Scientist: The surface this nanobody covers is one face of a helix and the loop after it, on 5-carboxymethyl-2-hydroxymuconate Delta-isomerase from Gammaproteobacteria.

The target is: MPHCVIEYARSLADKCDLSELLRRVHQAAFDSGLFGLEDIKTRALAVDHYLTGSGHAEFVHINLKILSGRSAEQKQQLSQRVLGAAVSFLGDLIASCSVEVSDMDRASYAKKVS

The starting binder is: QVQLQESGGGLVQAGGSLRLSCVASGRTIKDDINVWFRQAPGKERKFVAAIINVLLFYAESVKGRFTISRDNAKNTVHLQMNSLKPEDTAVYYCHSLDIHTGPQYWGKGTQVTVSS

Here is the predicted structure of the unmutated complex.
């Protein structure tokens, strides 16, 4: 089941509506066609202490943790869709925005649905 | 050296159309996220449209009126602007982001002026 984890420089919260960023990332993951909407969990974590290259420019990094078994092309389309959604919202507010896709081991993943 | 050069701006009456072009040199942009931003006088730069691979994204204020496209053979991104409004008056900037390594490139902008 996809866990969409957004890490962001804390000062960005003063410059944009991070709830809207969450909604757009959530919607982009759903629009990929890889997941049922009810399975997607999206959250944001503020980062208080960071460096970006030689400075302190603001960043967003998104890790999409998905069950293993998708093809490289499916993962690329997912990351591109989420990146496009994030960039279309954030604009030039940030120095960098990155998206990665991580496989979770299907055999050891467990969850409870109620 | 990477350069982005916008063209196609100008003066047009409300309801008219313009087609902006952004020609890239020094890198192939087909794998980049390619973005148009605009900046009205005294205002912050705002997102207009983006293309990544086959995916298209639009600001709500331009949906249905503007179309972003890319001609990979000419290493060029276009913005077709139809049903122009005075509110679309701005300097339009071409932007290209290398999604693998992260460098960003900006054009110098082209002025679009829509008269009422």
């Amino acid at each position: 089941m996809p866990h969409c984890v957004i890490e962001y420089a804390r000062s960005l919260a003063d410059k944009c509506d991070l709830s809207e960023l969450l909604r757009r990332v959530h919607q982009a993951a759903f629009d990929s066609g890889l997941f049922g909407l009810e399975d997607i969990k999206t959250r944001a974590l503020a980062v208080d202490h960071y460096l970006t290259g030689s400075g302190h420019a603001e960043f967003v990094h998104i890790n999409l943790k998905i069950l293993s078994g998708r093809s490289a092309e499916q993962k690329q389309q997912l990351s591109q869709r989420v990146l496009g959604a994030a960039v279309s919202f954030l604009g030039d507010l940030i120095a960098s925005c990155s998206v990665e896709v991580s496989d979770m081991d299907r055999a050891s993943y467990a969850k409870k649905v109620s | 050296q990477v350069q982005l050069q916008e063209s196609g701006g100008g003066l047009v009456q409300a309801g008219g159309s313009l087609r902006l072009s952004c020609v890239a040199s020094g890198r192939t942009i087909k794998d980049d996220i390619n973005v148009w931003f605009r900046q009205a006088p005294g205002k912050e730069r705002k997102f207009v449209a983006a293309i990544i691979n086959v995916l298209l994204f639009y600001a709500e204020s331009v949906k249905g009126r503007f179309t972003i496209s890319r001609d990979n053979a000419k290493n060029t991104v276009h913005l077709q602007m139809n049903s122009l409004k005075p509110e679309d008056t701005a300097v339009y900037y071409c932007h290209s982001l290398d999604i693998h390594t992260g460098p960003q490139y900006w054009g110098k902008g082209t002025q679009v002026t829509v008269s009422s």

Numbering is sequential along each chain, with no antibody scheme. How do the two meet?

Colleague: The binder's CDR2 and CDR3 loops lie against the helix, while its framework reaches the target's loop, where binder Arg45 forms a salt bridge with target Asp92. Every structure here is predicted, and every binding outcome is inferred from those predictions rather than measured.

Scientist: The first step puts phenylalanine in place of Leu55, a CDR2 residue resting on target Arg81. Is binding preserved?

Colleague: Preserved and improved, in the prediction, so this becomes the working design. The ring touches target Gln77, Gln80 and Arg81, and its broad face probably covers more of those long side chains.

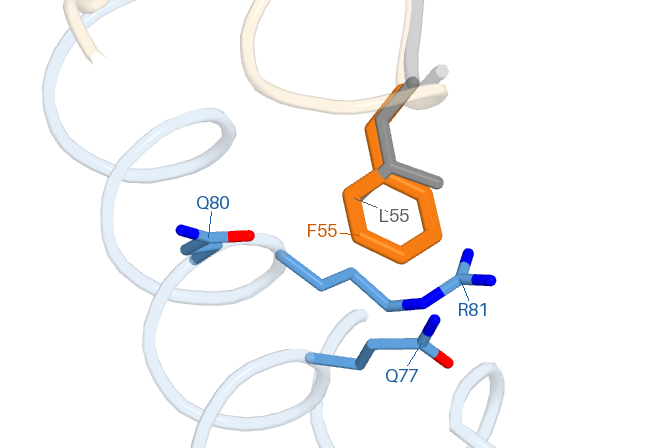
Phenylalanine (orange) in place of binder Leu55 (gray), with target Gln77, Gln80 and Arg81 (blue). Throughout, dashed lines are the polar contacts of just the one model drawn; some don't hold up in repeat predictions, and the text doesn't count them.

Scientist: CDR2's Phe57 lies over target Gly84, Ala85 and Ser88. Could isoleucine in place of Phe57 boost binding?

Colleague: No, it's predicted to reduce binding greatly, so Phe57 stays. No reliable pose emerges. Those small target residues presumably leave a flat patch that suits a ring better than a branched chain.

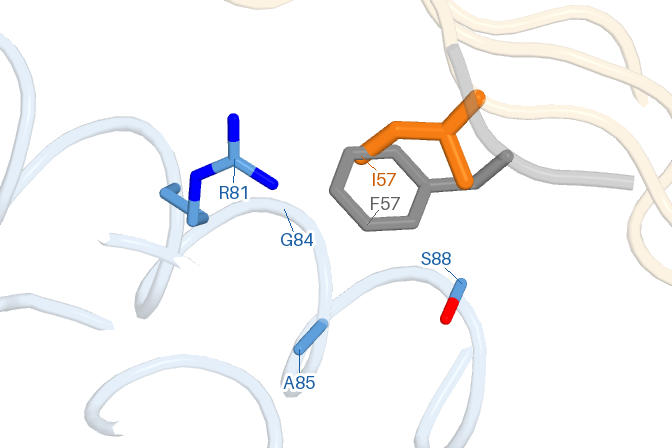
Isoleucine in place of binder Phe57, with target Arg81, Gly84, Ala85 and Ser88.

Scientist: Suppose the binder takes leucine in place of Phe55, which spans target Gln77, Gln80 and Arg81, and histidine in place of Gln104, which hydrogen-bonds from CDR3 to target Ala95's backbone. An upgrade?

Colleague: No, a predicted downgrade, and neither is kept. Leucine misses Gln77 and histidine only grazes Ala95. Binder Phe57 also loses target Ser88, and binder Ile99 loses target Gln80. Leucine's earlier showing suggests it explains at least part.

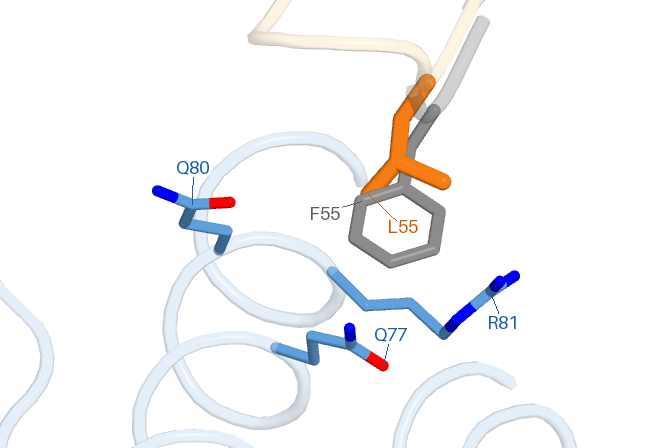
Leucine in place of binder Phe55, with target Gln77, Gln80 and Arg81.

Scientist: CDR3's Ile99 sits against target Gln80 and Leu83. How does leucine in place of Ile99 rank against the working design?

Colleague: The working design is predicted to bind more strongly, and stays. Leucine merely brushes Leu83. The two side chains are the same size, so where they branch probably matters.

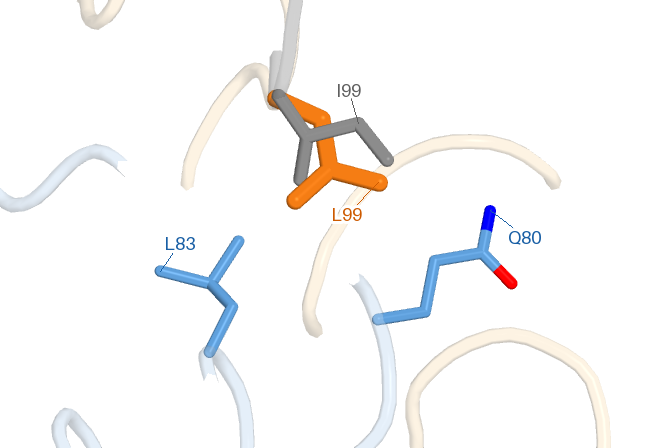
Leucine in place of binder Ile99, with target Gln80 and Leu83.

Scientist: Take leucine in place of Ile52, in CDR2, with methionine in place of Ile99. Both isoleucines touch target Gln80, and Ile99 also meets target Leu83. Is affinity gained or lost?

Colleague: Much of the predicted affinity is lost, and both mutations are dropped. The binder has no dependable placement. Isoleucine's shape may matter, but I can't divide the blame.

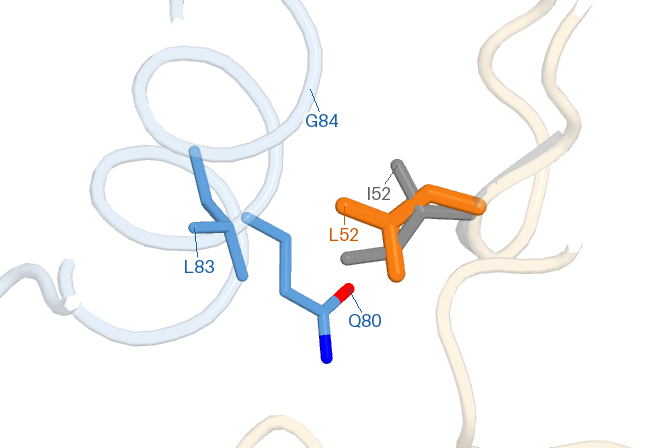
Leucine in place of binder Ile52, with target Gln80, Leu83 and Gly84.

Scientist: Is binding preserved with valine in place of Ile33, a CDR1 residue touching target Val87, and arginine in place of Phe57, over target Gly84, Ala85 and Ser88?

Colleague: No, computed binding is sharply reduced, so neither stays. The pose is uncertain. A flexible, charged chain may suit that flat patch poorly, though valine could contribute.

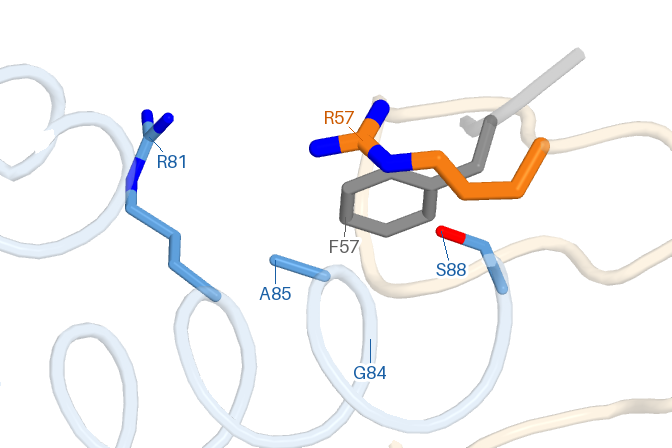
Arginine in place of binder Phe57, with target Arg81, Gly84, Ala85 and Ser88.

Scientist: Could leucine in place of Ile33, with isoleucine in place of Val54, boost binding? Ile33 meets target Val87, while Val54, in CDR2, has no stable target contact.

Colleague: Yes, the pair is predicted to boost it greatly, and both join the working design. Leu33 reaches target Leu83 as well as Val87, while Ile54 still makes no lasting contact. Fuller burial of that hydrophobic patch is a plausible reason, but neither mutation is seen alone.

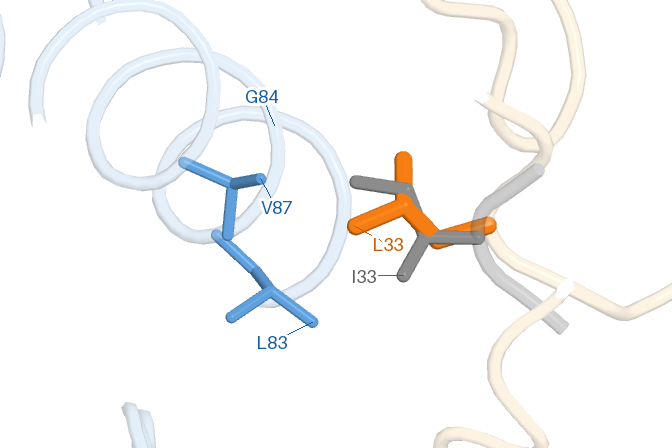
Leucine in place of binder Ile33, with target Leu83, Gly84 and Val87.

Scientist: Suppose this new working design takes leucine in place of Phe55, whose ring still covers target Gln77, Gln80 and Arg81. Would that be an upgrade?

Colleague: No, a large predicted downgrade, so Phe55 remains. Leucine holds only Arg81, and a hydrogen bond from binder Asn53 to target Gln80 disappears. The ring may help position its neighbour.

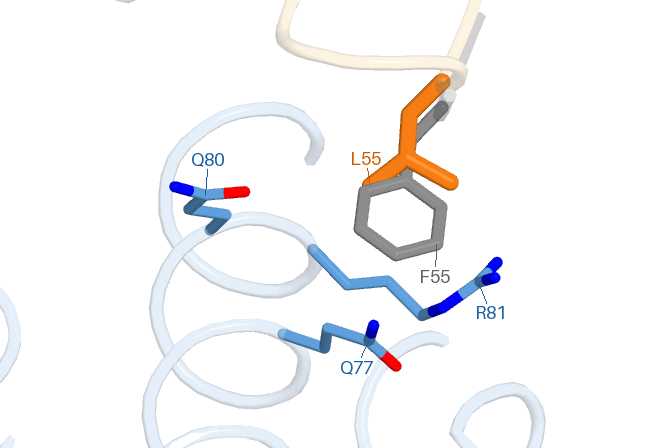
Leucine in place of binder Phe55, with target Gln77, Gln80 and Arg81.

Scientist: Binder Phe57 now touches target Arg81 besides Gly84, Ala85 and Ser88. Rank alanine in place of Phe57 against the working design.

Colleague: The working design is modelled as far stronger, and stands. The variant finds no convincing pose, probably because a methyl group cannot fill the space above such small residues.

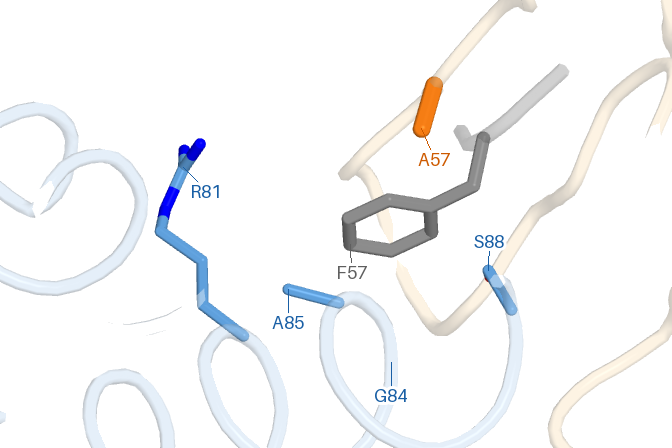
Alanine in place of binder Phe57, with target Arg81, Gly84, Ala85 and Ser88.

Scientist: Does tyrosine in place of Phe55, the binder's ring on target Gln77, Gln80 and Arg81, gain or lose affinity?

Colleague: It loses predicted affinity and is set aside. Tyrosine retains only Arg81, and binder Ile99 comes off target Gln80. Accommodating the hydroxyl may shift the ring.

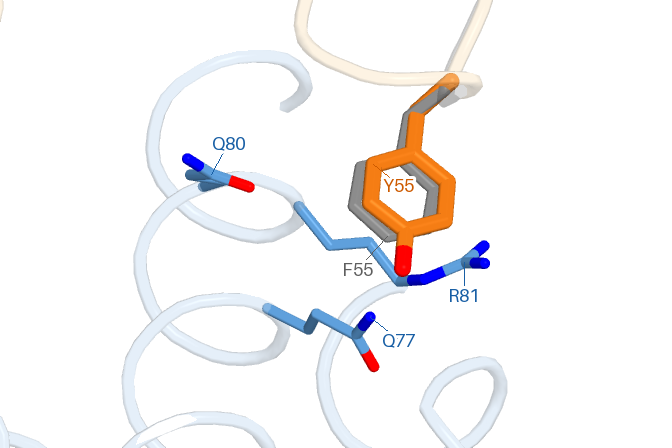
Tyrosine in place of binder Phe55, with target Gln77, Gln80 and Arg81.

Scientist: With tryptophan in place of Phe55, against those same target residues, is binding preserved?

Colleague: No, it's predicted to fall, and phenylalanine stays. Tryptophan reaches target Gln77 and Arg81 but misses Gln80, suggesting that fit matters more than ring area.

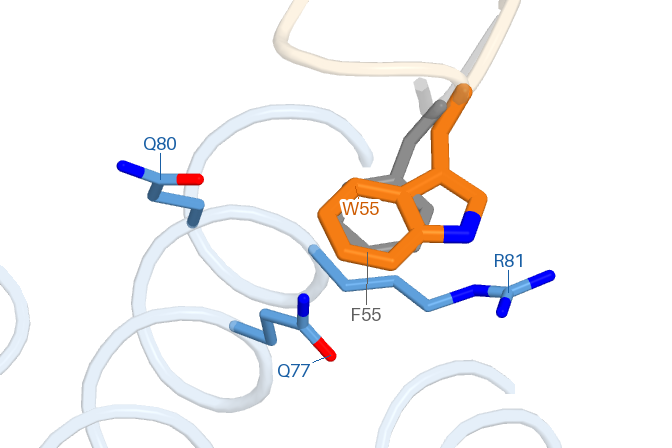
Tryptophan in place of binder Phe55, with target Gln77, Gln80 and Arg81.

Scientist: CDR2's Asn53 hydrogen-bonds to target Gln80. Could glutamine in place of Asn53 strengthen binding?

Colleague: No, it's expected to weaken binding, so Asn53 is retained. Glutamine touches Gln80 without the hydrogen bond, and binder Phe55 loses that residue. The extra methylene probably pushes the amide out of position.

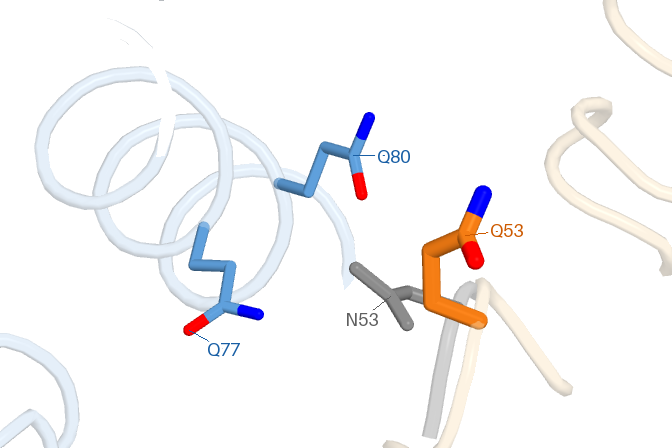
Glutamine in place of binder Asn53, with target Gln77 and Gln80.

Scientist: Suppose a step puts histidine in place of Ile52 and asparagine in place of Ile99, which between them cover target Gln80 and Leu83. An upgrade?

Colleague: No, a steep computed downgrade, and both isoleucines stay. There is no trustworthy pose to inspect. Polar groups may be costly to bury here, though either mutation could be responsible.

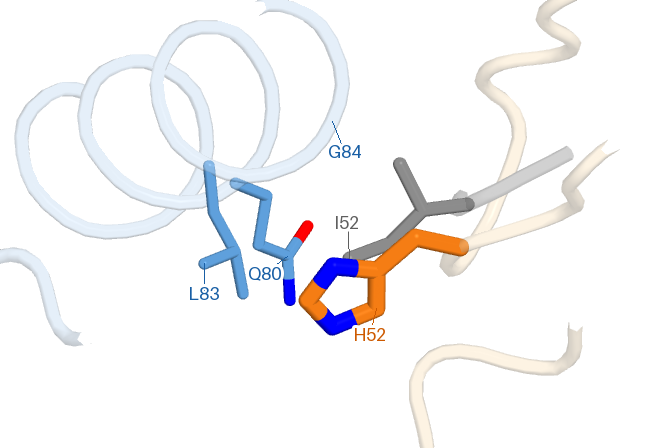
Histidine in place of binder Ile52, with target Gln80, Leu83 and Gly84.

Scientist: Which is predicted to bind more strongly, the working design or a variant with proline in place of Asn53, the hydrogen-bond partner of target Gln80?

Colleague: The working design, by a wide predicted margin, so it carries on. The variant cannot be placed reliably. Proline lacks the side-chain amide and restricts the backbone, which may distort CDR2.

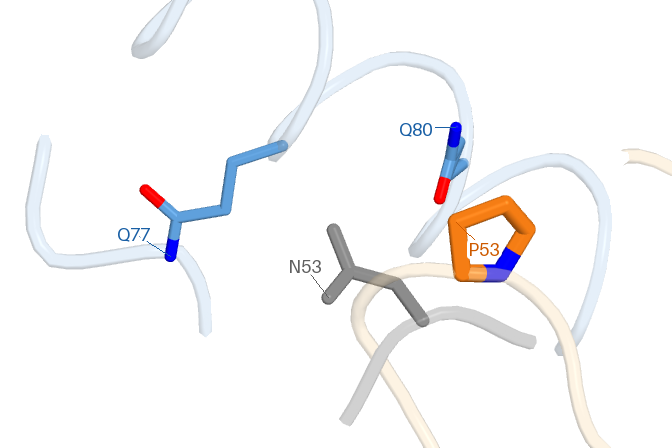
Proline in place of binder Asn53, with target Gln77 and Gln80.

Scientist: Consider glutamate in place of Phe55, which lies across target Gln77, Gln80 and Arg81. Does affinity rise or fall?

Colleague: Predicted affinity falls heavily, and the mutation is dropped. Glutamate forms a salt bridge with Arg81, but the ring's packing goes, as does binder Asn53's bond to Gln80. The charge pair apparently cannot repay those losses.

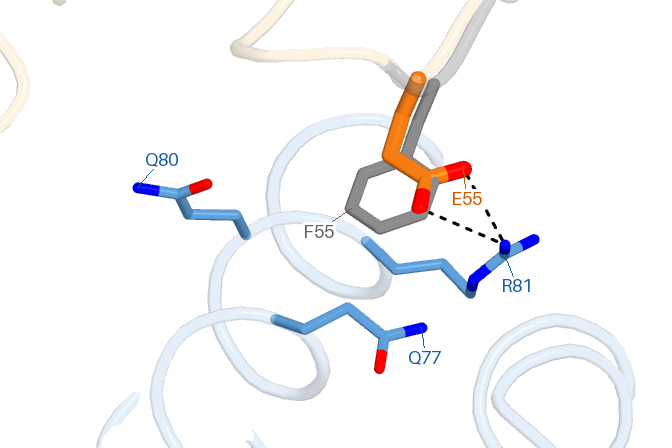
Glutamate in place of binder Phe55, with target Gln77, Gln80 and Arg81.

Scientist: Is binding preserved with tryptophan in place of Phe55, on that same patch, plus proline in place of Ile99, on target Gln80 and Leu83?

Colleague: No, modelled binding is reduced, and neither is adopted. Tryptophan again meets target Gln77 and Arg81, while proline only skims Gln80 and Leu83. Tryptophan alone also loses ground, so proline's share is unclear.

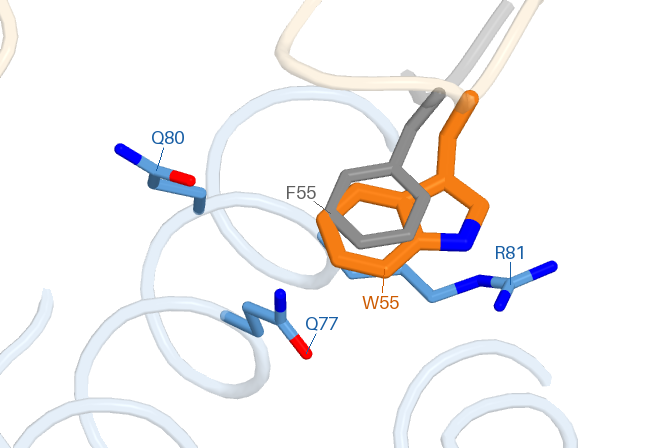
Tryptophan in place of binder Phe55, with target Gln77, Gln80 and Arg81.

Scientist: Could proline in place of Phe57, the binder's ring over target Arg81, Gly84, Ala85 and Ser88, boost binding?

Colleague: No, the prediction is a severe reduction, so Phe57 stays. No clear pose forms. Losing the ring may be enough, with backbone strain a possible added cost.

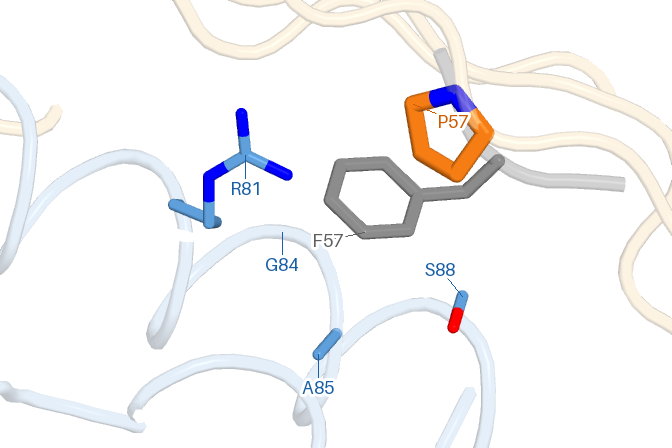
Proline in place of binder Phe57, with target Arg81, Gly84, Ala85 and Ser88.

Scientist: Suppose this working design takes leucine in place of Phe55 and histidine in place of Gln104. Phe55 spans target Gln77, Gln80 and Arg81, while Gln104 now just grazes target Ala95. An upgrade?

Colleague: No, a large predicted downgrade, and neither is kept. Leucine touches Gln80 and Arg81, histidine has no consistent partner, and binder Asn53 loses its bond to Gln80. Leucine alone also brings a large loss, so it may be sufficient here.

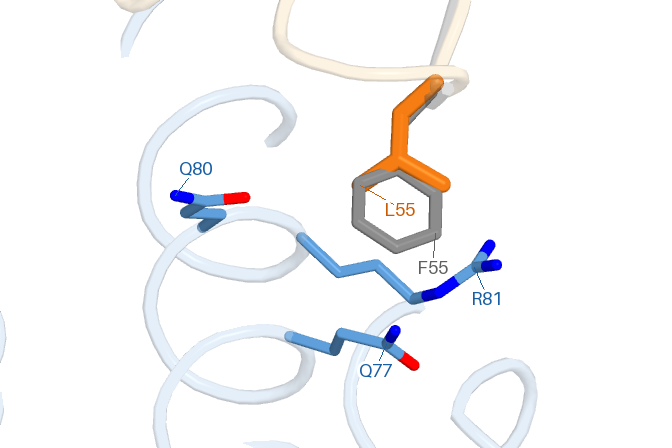
Leucine in place of binder Phe55, with target Gln77, Gln80 and Arg81.

Scientist: Which design comes out best overall?

Colleague: The one with leucine in place of Ile33, isoleucine in place of Val54 and phenylalanine in place of Leu55. It is predicted to bind far better than the start, with a confidently modelled interface.

Its sequence is: QVQLQESGGGLVQAGGSLRLSCVASGRTIKDDLNVWFRQAPGKERKFVAAIINIFLFYAESVKGRFTISRDNAKNTVHLQMNSLKPEDTAVYYCHSLDIHTGPQYWGKGTQVTVSS

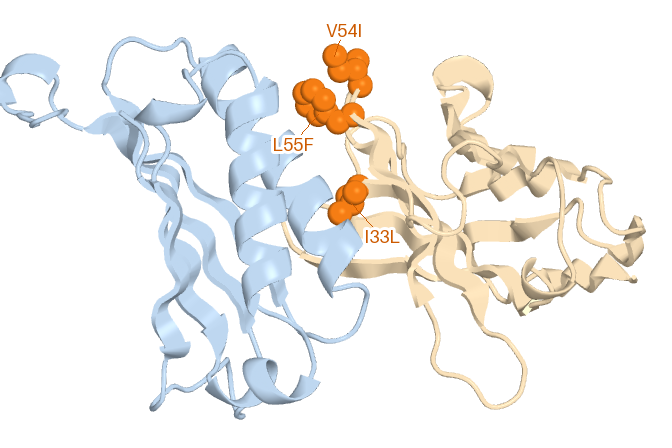
The final complex, with the target pale blue, the binder pale orange and side chains that differ from the start as orange spheres.

Scientist: So what does this target want from a binder?

Colleague: The predictions favor closely fitted, mostly nonpolar cover for its helix. That means phenylalanine at binder position 55, across target Gln77, Gln80 and Arg81, and another at 57, over the small Gly84, Ala85 and Ser88. They favor binder Asn53's short amide for bonding to target Gln80, and binder Ile99 against target Gln80 and Leu83.

Binder Ile52 on target Gln80, and binder Leu33 on target Leu83 and Val87, also look favorable, though only paired mutations support them, Leu33 arriving with Ile54. The framework's Phe37, Arg45 and Phe47 meet target Gly91, Asp92 and Ser88 respectively, but no step varies them.

The predictions disfavor giving up either CDR2 phenylalanine, enlarging the ring at 55, lengthening Asn53, or putting charge or proline at the helix contacts tried. Even close chemical relatives can fit this surface quite differently.